The target is a NurA domain-containing protein from Nitrososphaeria, a class of archaea. Its binding site combines a long loop bearing hydrophobic side chains with a nearby nonpolar patch bordered by basic residues.

Target sequence: MHNQLNLQDLESNLESMKKSLINNFSNSYFCKDYKNLIDNKKLVFVDNEEGIPIQSWGIQSEKYSNLKMNRIYPKEDEKLVFGIDSSCIKIAEVEDGGLYAVKGSVGISFKGKPMAHLKIGPLIFYLNEEVFQSLKFDRNVFKLVLFNDEYAKKFLRINIERYIQFWISKLISGCILLIDGSLKSSIFENHLCDIQKIIENSVINRNSIIGISKSSRIKILKYLSYPLIRSTVPSYVDINLIIRSLISKTYGDHLLVKLSSTEYSNILRADVVTYNNDLNSTLGILLYNELINFGYPSTLSLSHHVSVFSNTELASIKSFVKSNYSIREVTHENARSSVLGTSWR

The starting design is a 90-residue helical minibinder: MTEREEVIDLLNQLYLTIEAMAMYIMDERAKYGDDADKDPFYREVKSVFKEAARTFNHVKDNLDKGGYKEQIKALREILEVSREVNSVIL

A model of the two together, with the target as the first chain:
Amino acid sequence: MHNQLNLQDLESNLESMKKSLINNFSNSYFCKDYKNLIDNKKLVFVDNEEGIPIQSWGIQSEKYSNLKMNRIYPKEDEKLVFGIDSSCIKIAEVEDGGLYAVKGSVGISFKGKPMAHLKIGPLIFYLNEEVFQSLKFDRNVFKLVLFNDEYAKKFLRINIERYIQFWISKLISGCILLIDGSLKSSIFENHLCDIQKIIENSVINRNSIIGISKSSRIKILKYLSYPLIRSTVPSYVDINLIIRSLISKTYGDHLLVKLSSTEYSNILRADVVTYNNDLNSTLGILLYNELINFGYPSTLSLSHHVSVFSNTELASIKSFVKSNYSIREVTHENARSSVLGTSWR
Amino acid sequence: MTEREEVIDLLNQLYLTIEAMAMYIMDERAKYGDDADKDPFYREVKSVFKEAARTFNHVKDNLDKGGYKEQIKALREILEVSREVNSVIL
Repeated sequence: MHNQLNLQDLESNLESMKKSLINNFSNSYFCKDYKNLIDNKKLVFVDNEEGIPIQSWGIQSEKYSNLKMNRIYPKEDEKLVFGIDSSCIKIAEVEDGGLYAVKGSVGISFKGKPMAHLKIGPLIFYLNEEVFQSLKFDRNVFKLVLFNDEYAKKFLRINIERYIQFWISKLISGCILLIDGSLKSSIFENHLCDIQKIIENSVINRNSIIGISKSSRIKILKYLSYPLIRSTVPSYVDINLIIRSLISKTYGDHLLVKLSSTEYSNILRADVVTYNNDLNSTLGILLYNELINFGYPSTLSLSHHVSVFSNTELASIKSFVKSNYSIREVTHENARSSVLGTSWR
Repeated sequence: MTEREEVIDLLNQLYLTIEAMAMYIMDERAKYGDDADKDPFYREVKSVFKEAARTFNHVKDNLDKGGYKEQIKALREILEVSREVNSVIL
């Protein structure tokens, strides 16, 4: 396929997407709210119970232990590869919320060569209760985000990534969309741009979506990766049964993959959504169109590089904010301590 | 598949989910110590972990005593809750 990418058209649609993102967060974007700083000391319920002992158990089914390794054959079909990533930093703690900067990125490659990249942001958001009410999130979600910086960063990253994924999935057709992470629903997703809608757009437009991740909390996957480590060709193992046992609301075929032929290359999780139910072709087309570095897709590496904040950017953002706003910074960055210090029954 | 075999399959699944939650709990305690208990989500994971472990142990201890339909129901209920929690931590 000779793909005539119109970068001007993509950039113009990206600006429209940026405006939509900013408008949806209008109460947050570059917003300042001044309130009393009142510390209400509350009794924190401390769980002193030790966990219930887990009895020893060996997995008692061959369907978890006899998984077939499948070779991936490159398939000649020229397609653009898109990679989407984000980064988020905390700028300051404010009265009843936090101030954050977020960047999103799109990397675009053809036949293993970078063609273009797009940057969204940095955008500055003030997260407080009003923002969450306007976005109609569950109260429990807003409590997590307002009192824990790691959840706040995850909330903003997921939202900017989902917005970019949603818009890109509508604009492109016949392409491969790489996502850094699992293809699963998140409690932090905006209902307008959730993973299910992104998948629907992509299938309609005959795109494939592939989520790439390196989860380590699933111990059984280490044992299942041994055949892949020794493989001299790109290969995968179907782990659908395991992932669906562990996680609700996941999408696509769940795999362990080795995308390169070299020793010591990464073994990755991949979640693959196809538009035509042809998993082997989809993976083969990916290998034909992507440069793989140490087992990892180079287009995702490009998008990651574009999304990180430079030291100069960080300094400029913090200086601008301090100059223009009266902001009390918390000396301790652990948002958990801040959250729990205000709880009362 | 017999009802007993189904119970064993559900026990396999529940064990995997318990193991994942246990790793999350250990990771958070290693990182934050006692401050981990201040996080409402961490407390929720511990609560689900405890219920899952109790259910697992109870069903395992009574596996040879029949009552498979009740066991299947109990396992499916806690598995659903455990999978939702694991969607956040995995």

Binder helices 1 and 3 lie against the target loop around Ile54 and Trp57. Helix 1 continues past target Arg217 and Lys219, while helix 4 meets target Ser245 to Ser248. The structures and binding effects described here, however plausible, are computed rather than measured. Each candidate is compared with the parent sequence, the best design so far, and its substitutions are carried forward only if it improves on that parent.

## Candidate 1: Y32K and K50R

Here Y32K and K50R are examined, and predicted binding is essentially unaffected. Binder Lys32 grazes target Asn148, where tyrosine had no lasting partner. Binder Arg50 trades lysine's packing against target Glu50 for glancing contacts with Glu50 and Ile52, so neither new side chain finds a firm hold.

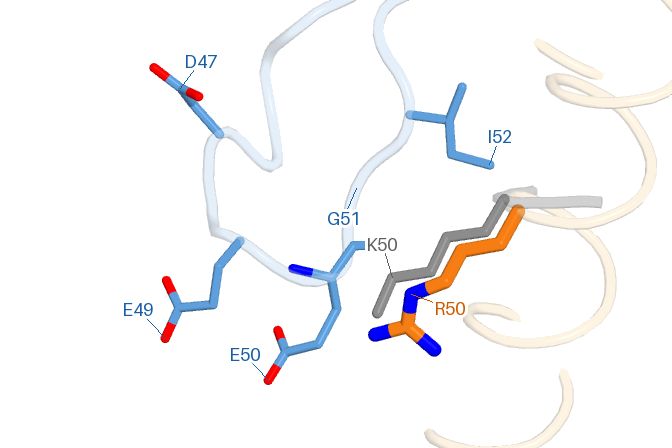
K50R is shown near target Glu49, Glu50 and Ile52, with the old side chain gray, the new one orange and target residues blue. Throughout, dashed lines are the polar contacts of just the one model drawn; the description keeps to bonds found in a majority of the models.

## Candidate 2: D9L and D27A

For D9L with D27A, the verdict is a predicted loss. Helix 1 gives up salt bridges from Asp9 to target Lys63 and from Asp27 to target Arg217. The binder shifts, with its Leu9 resting on target Tyr64 and its Glu19 pairing with target Lys219, but these contacts apparently cannot replace the original charge pairs.

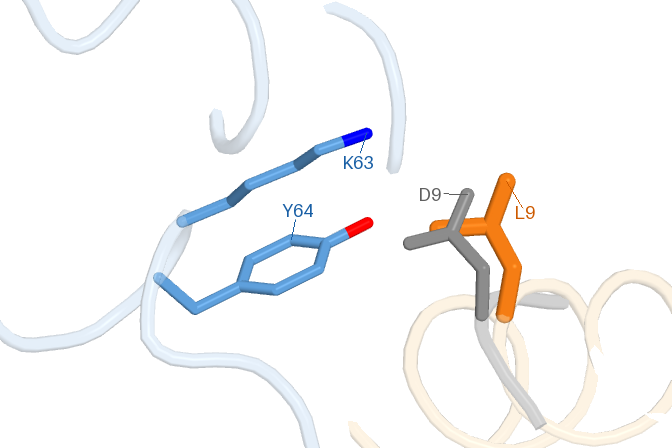
D9L is shown beside target Lys63 and Tyr64.

## Candidate 3: N12H and K50R

Computed binding with N12H and K50R is about unaltered. Binder His12 lies against target Ser61 and Tyr64, lacking asparagine's hydrogen bonds to Trp57 and the Gln60 backbone. The pose shifts, and binder Arg50 hydrogen-bonds to the backbone of target Glu50, perhaps offsetting that loss.

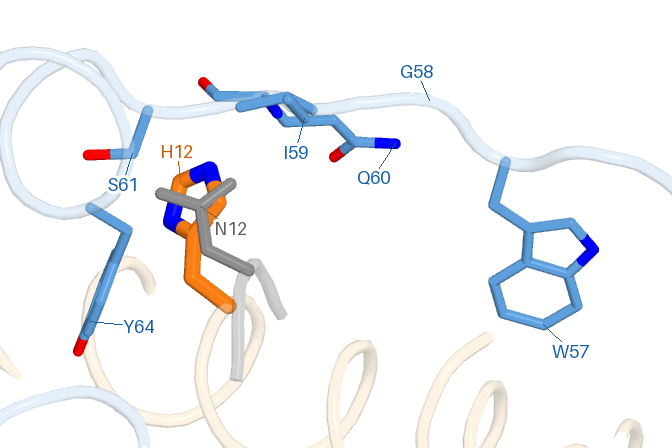
N12H is shown with target Trp57, Gln60, Ser61 and Tyr64.

## Candidate 4: D9S and E19N

Here D9S and E19N are examined, and predicted binding is diminished. Binder Ser9 loses the salt bridge to target Lys63, and binder Asn19 no longer reaches target Lys219. As in candidate 2, acidic groups facing basic ones are removed, which suggests that charge complementarity matters along helix 1.

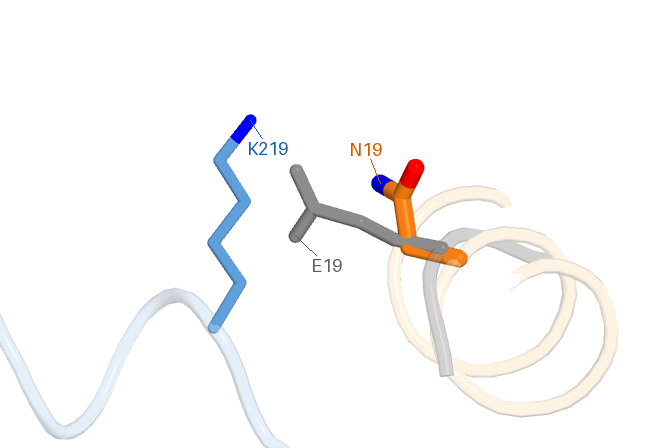
E19N is shown beside target Lys219.

## Candidate 5: K46V

For K46V, the predicted verdict is neutral. Lys46, on binder helix 3, only brushes target Glu49, and valine makes no lasting contact. Opposite charges that meet so loosely probably contribute little.

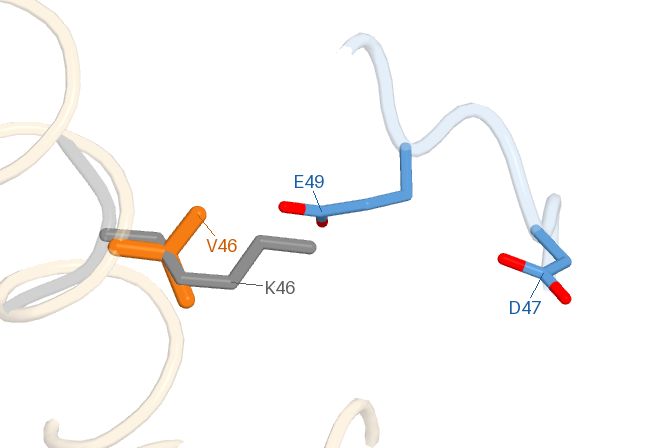
K46V is shown near target Asp47 and Glu49.

## Candidate 6: D39I and N86R

Computed binding with D39I and N86R is weaker. Binder loop residue 39 still skims target Asn148, and Arg86 on helix 4 keeps asparagine's hydrogen bond to the target Leu246 backbone. The cost may lie elsewhere: the pose shifts, separating binder Leu16 from target Tyr64 and binder Thr17 from target Leu246.

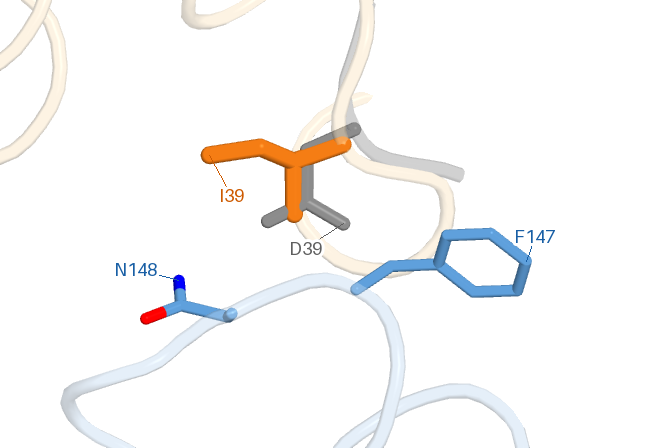
D39I is shown near target Phe147 and Asn148, with the old binder laid onto the new pose.

## Candidate 7: D37G and K60M

Here D37G and K60M are examined, and modelled binding is largely unaffected. Position 37, on binder helix 2, has no stable target contact either way. Binder Met60 abandons lysine's hydrogen bonds to target Gln55 and the Ser56 backbone, along with its contact with Trp57, so these interactions appear dispensable.

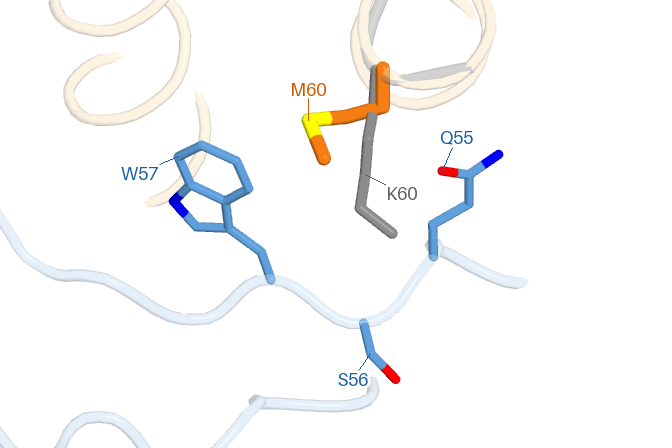
K60M is shown with target Gln55, Ser56 and Trp57.

## Candidate 8: F49L and D61K

For F49L with D61K, the prediction is neutral. Binder helix 3 loses both the packing of Phe49 against target Ile54 and the hydrogen bond from Asp61 to target Gln55. A contact that appears in a model is not necessarily one the interface depends on.

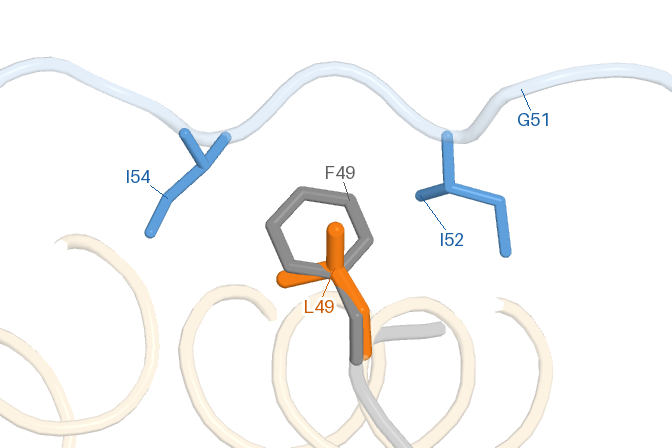
F49L is shown near target Gly51, Ile52 and Ile54.

## Candidate 9: Y15I

Computed binding with Y15I is about the same. On binder helix 1, tyrosine spans target Ile54 and Trp57, whereas the smaller isoleucine reaches only Trp57. Covering the tryptophan may be enough here.

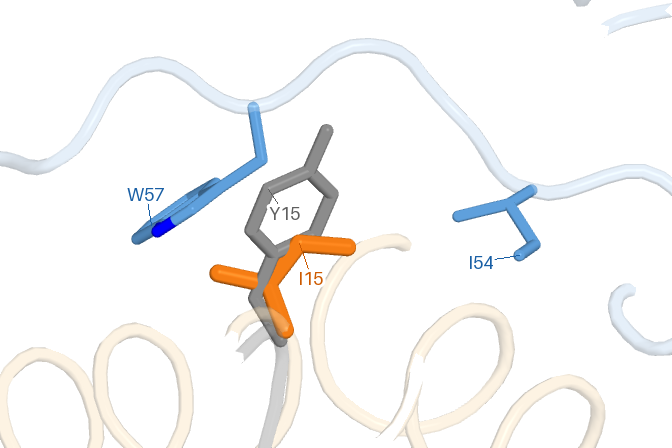
Y15I is shown with target Ile54 and Trp57, with the old binder laid onto the new pose.

## Candidate 10: N12D and T17G

Here N12D and T17G are examined. Predicted binding is enhanced, and both enter the parent sequence. Binder Asp12 keeps asparagine's hydrogen bonds and adds others to the side chain and backbone of target Ser61; a carboxylate is a good acceptor for hydroxyl and amide donors. Binder Gly17 largely withdraws from target Leu246, while binder Asp9 and Gln13 gain contacts with target Tyr64. Removing the threonine may let helix 1 settle differently, so either substitution could be responsible.

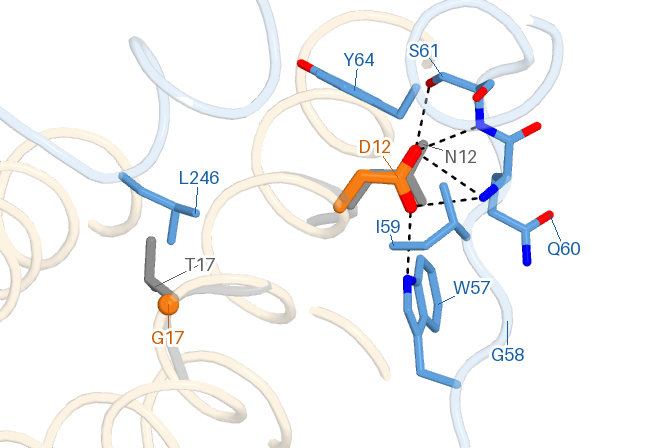
N12D and T17G are shown with target Trp57, Gln60, Ser61, Tyr64 and Leu246.

## Candidate 11: D12N and E44D

For D12N with E44D, the predicted verdict is neutral. Restoring binder Asn12 removes the hydrogen bonds to target Ser61, while binder position 44 has no persistent contact in either form. This near-reversal cautions against crediting the previous gain to Asp12 alone.

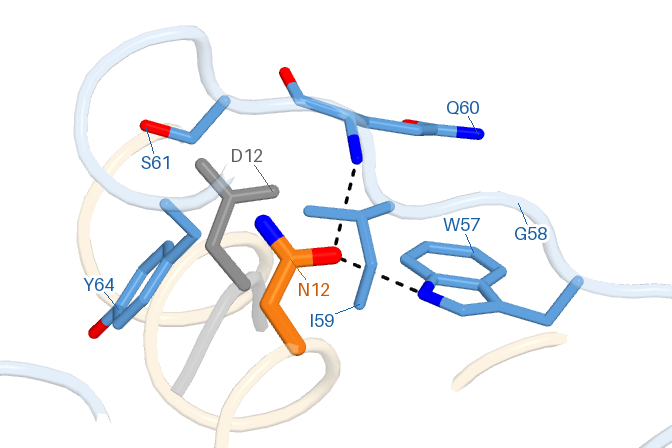
D12N is shown with target Trp57, Gln60, Ser61 and Tyr64.

## Candidate 12: R29K

Computed binding with R29K is practically unaltered. Arg29, on binder helix 1, forms a salt bridge with target Glu49, whereas lysine merely grazes target Glu50. Salt bridges open to water often add little, which may be the case here.

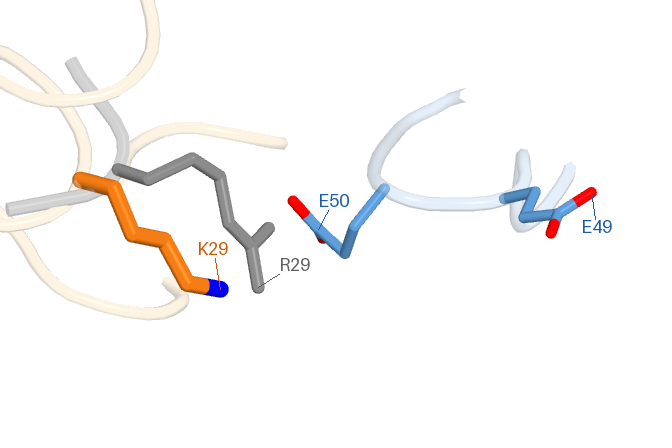
R29K is shown near target Glu49 and Glu50.

## Candidate 13: M23T and S87D

Here M23T and S87D are examined. Predicted binding is enhanced, and both are carried forward. Binder Thr23 keeps methionine's contact with target Arg217 and also meets Lys219. On helix 4, Asp87 preserves serine's backbone-mediated bonds with target Lys184 and Ser248, and adds packing and a hydrogen bond to the Ser248 side chain. Elsewhere, binder Val88 reaches target Tyr151 and binder Lys38 pairs with target Glu333. Firmer anchoring of helix 4 is a plausible cause, though neither substitution is tested alone.

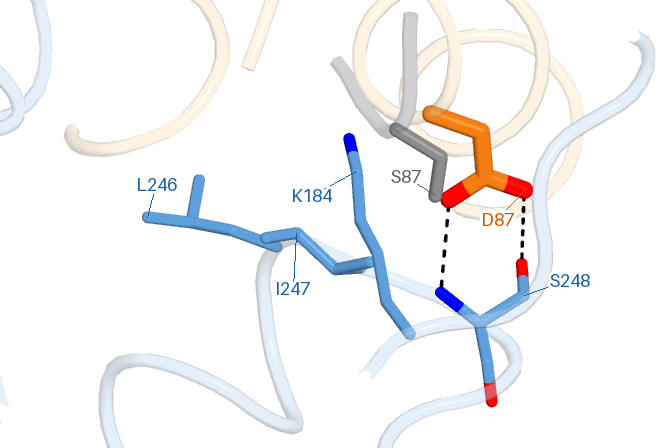
S87D is shown with target Lys184, Leu246, Ile247 and Ser248.

## Candidate 14: K31H and K46H

For K31H with K46H, the verdict is a predicted loss. In the parent sequence, Lys31 forms a salt bridge with target Glu150, and Lys46 now hydrogen-bonds to the target Glu49 backbone. Histidine, shorter and mostly uncharged, keeps neither interaction. The earlier tolerance of K46V points toward position 31, but that result comes from a different parent.

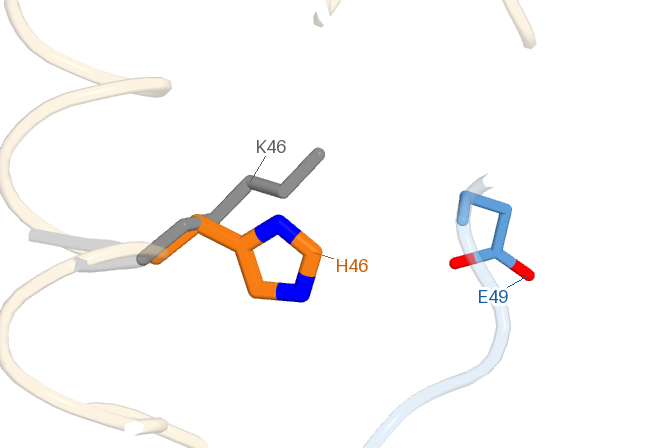
K46H is shown beside target Glu49.

## Candidate 15: Y32R

Computed binding with Y32R is tighter, and the substitution joins the parent sequence. At this helix 1 position, tyrosine only skims target Asn148 and Arg336. Arginine rests against Asn148 and hydrogen-bonds to the target Phe147 backbone, although binder Lys38 loses its salt bridge. Lysine brings no gain in candidate 1, albeit in another background, so arginine's reach and hydrogen-bonding geometry may matter more than charge alone.

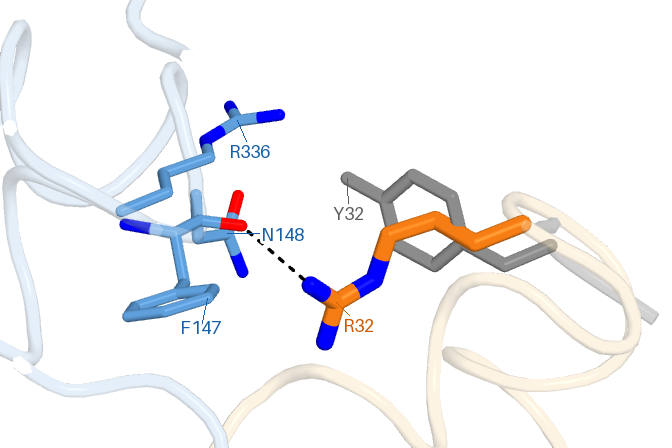
Y32R is shown with target Phe147, Asn148 and Arg336.

## Candidate 16: L90M

Here L90M is examined, and predicted binding is diminished. The binder's terminal residue still meets target Ile218, Leu246 and Ile247 but lets go of Arg217, and binder Thr23 parts from target Lys219. Branched leucine probably fits this patch better than the more flexible methionine.

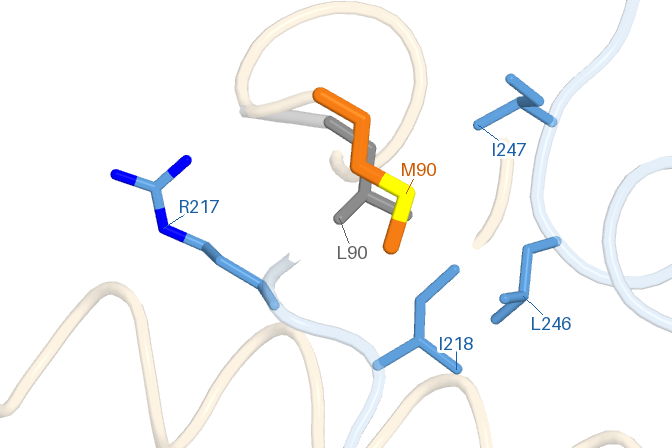
L90M is shown with target Arg217, Ile218, Leu246 and Ile247.

## Candidate 17: D12S and Y15R

For D12S with Y15R, the prediction is neutral. Of aspartate's hydrogen bonds, binder Ser12 retains only the link to the target Ser61 backbone. Binder Arg15 loses tyrosine's contacts with target Ile54 and Ser56 and its backbone hydrogen bond, yet still lies against Trp57. Both positions again appear tolerant.

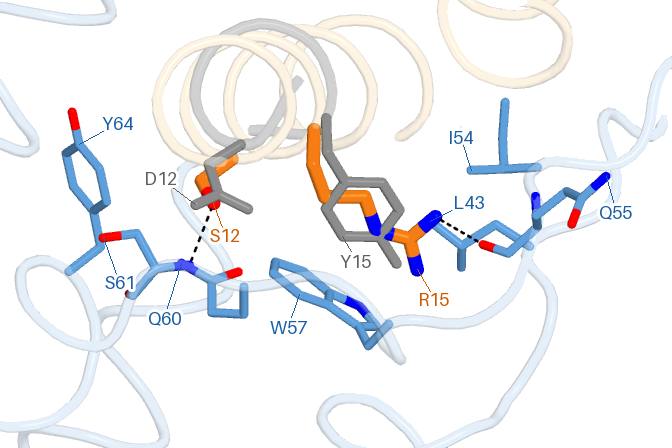
D12S and Y15R are shown with target Ile54, Trp57, Gln60, Ser61 and Tyr64.

## What the predictions favor

The best design carries N12D, T17G, M23T, Y32R and S87D. It is predicted to be far better than the starting design, and its interface is modelled with confidence.

Final sequence: MTEREEVIDLLDQLYLGIEAMATYIMDERAKRGDDADKDPFYREVKSVFKEAARTFNHVKDNLDKGGYKEQIKALREILEVSREVNDVIL

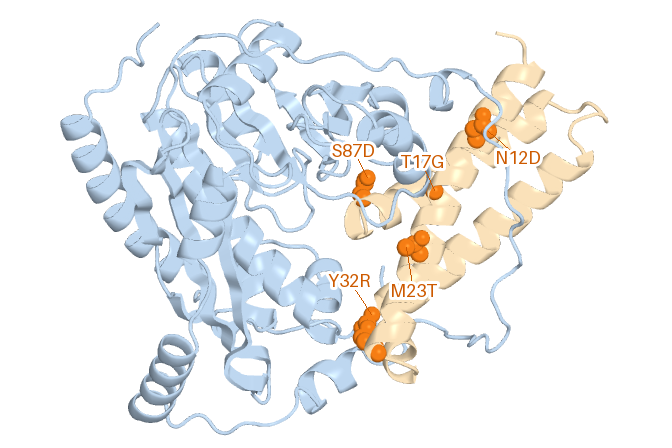
The final complex is shown with the target pale blue, the binder pale orange and side chains that differ from the start as orange spheres.

The predictions favor a helix 1 that offers acidic side chains to the target's basic ones: Asp9 to Lys63, Glu19 to Lys219 and Asp27 to Arg217. Farther along, they favor binder Lys31 and especially Arg32, which donates a hydrogen bond to the target Phe147 backbone and is the only gain traced to a single substitution. At the binder's C terminus, leucine is preferred against the target's nonpolar patch. Binder Asp12 with Gly17, and Thr23 with Asp87, are supported as pairs, each combining a smaller residue with an acceptor for a target serine.

Binder positions 12, 15, 29, 49, 60 and 61 tolerate change, although every residue tried at 15 still covers target Trp57. The changes to avoid, by these predictions, are stripping acidic residues from helix 1, replacing binder Lys31 and Lys46 together with histidine, combining D39I with N86R, and exchanging Leu90 for methionine.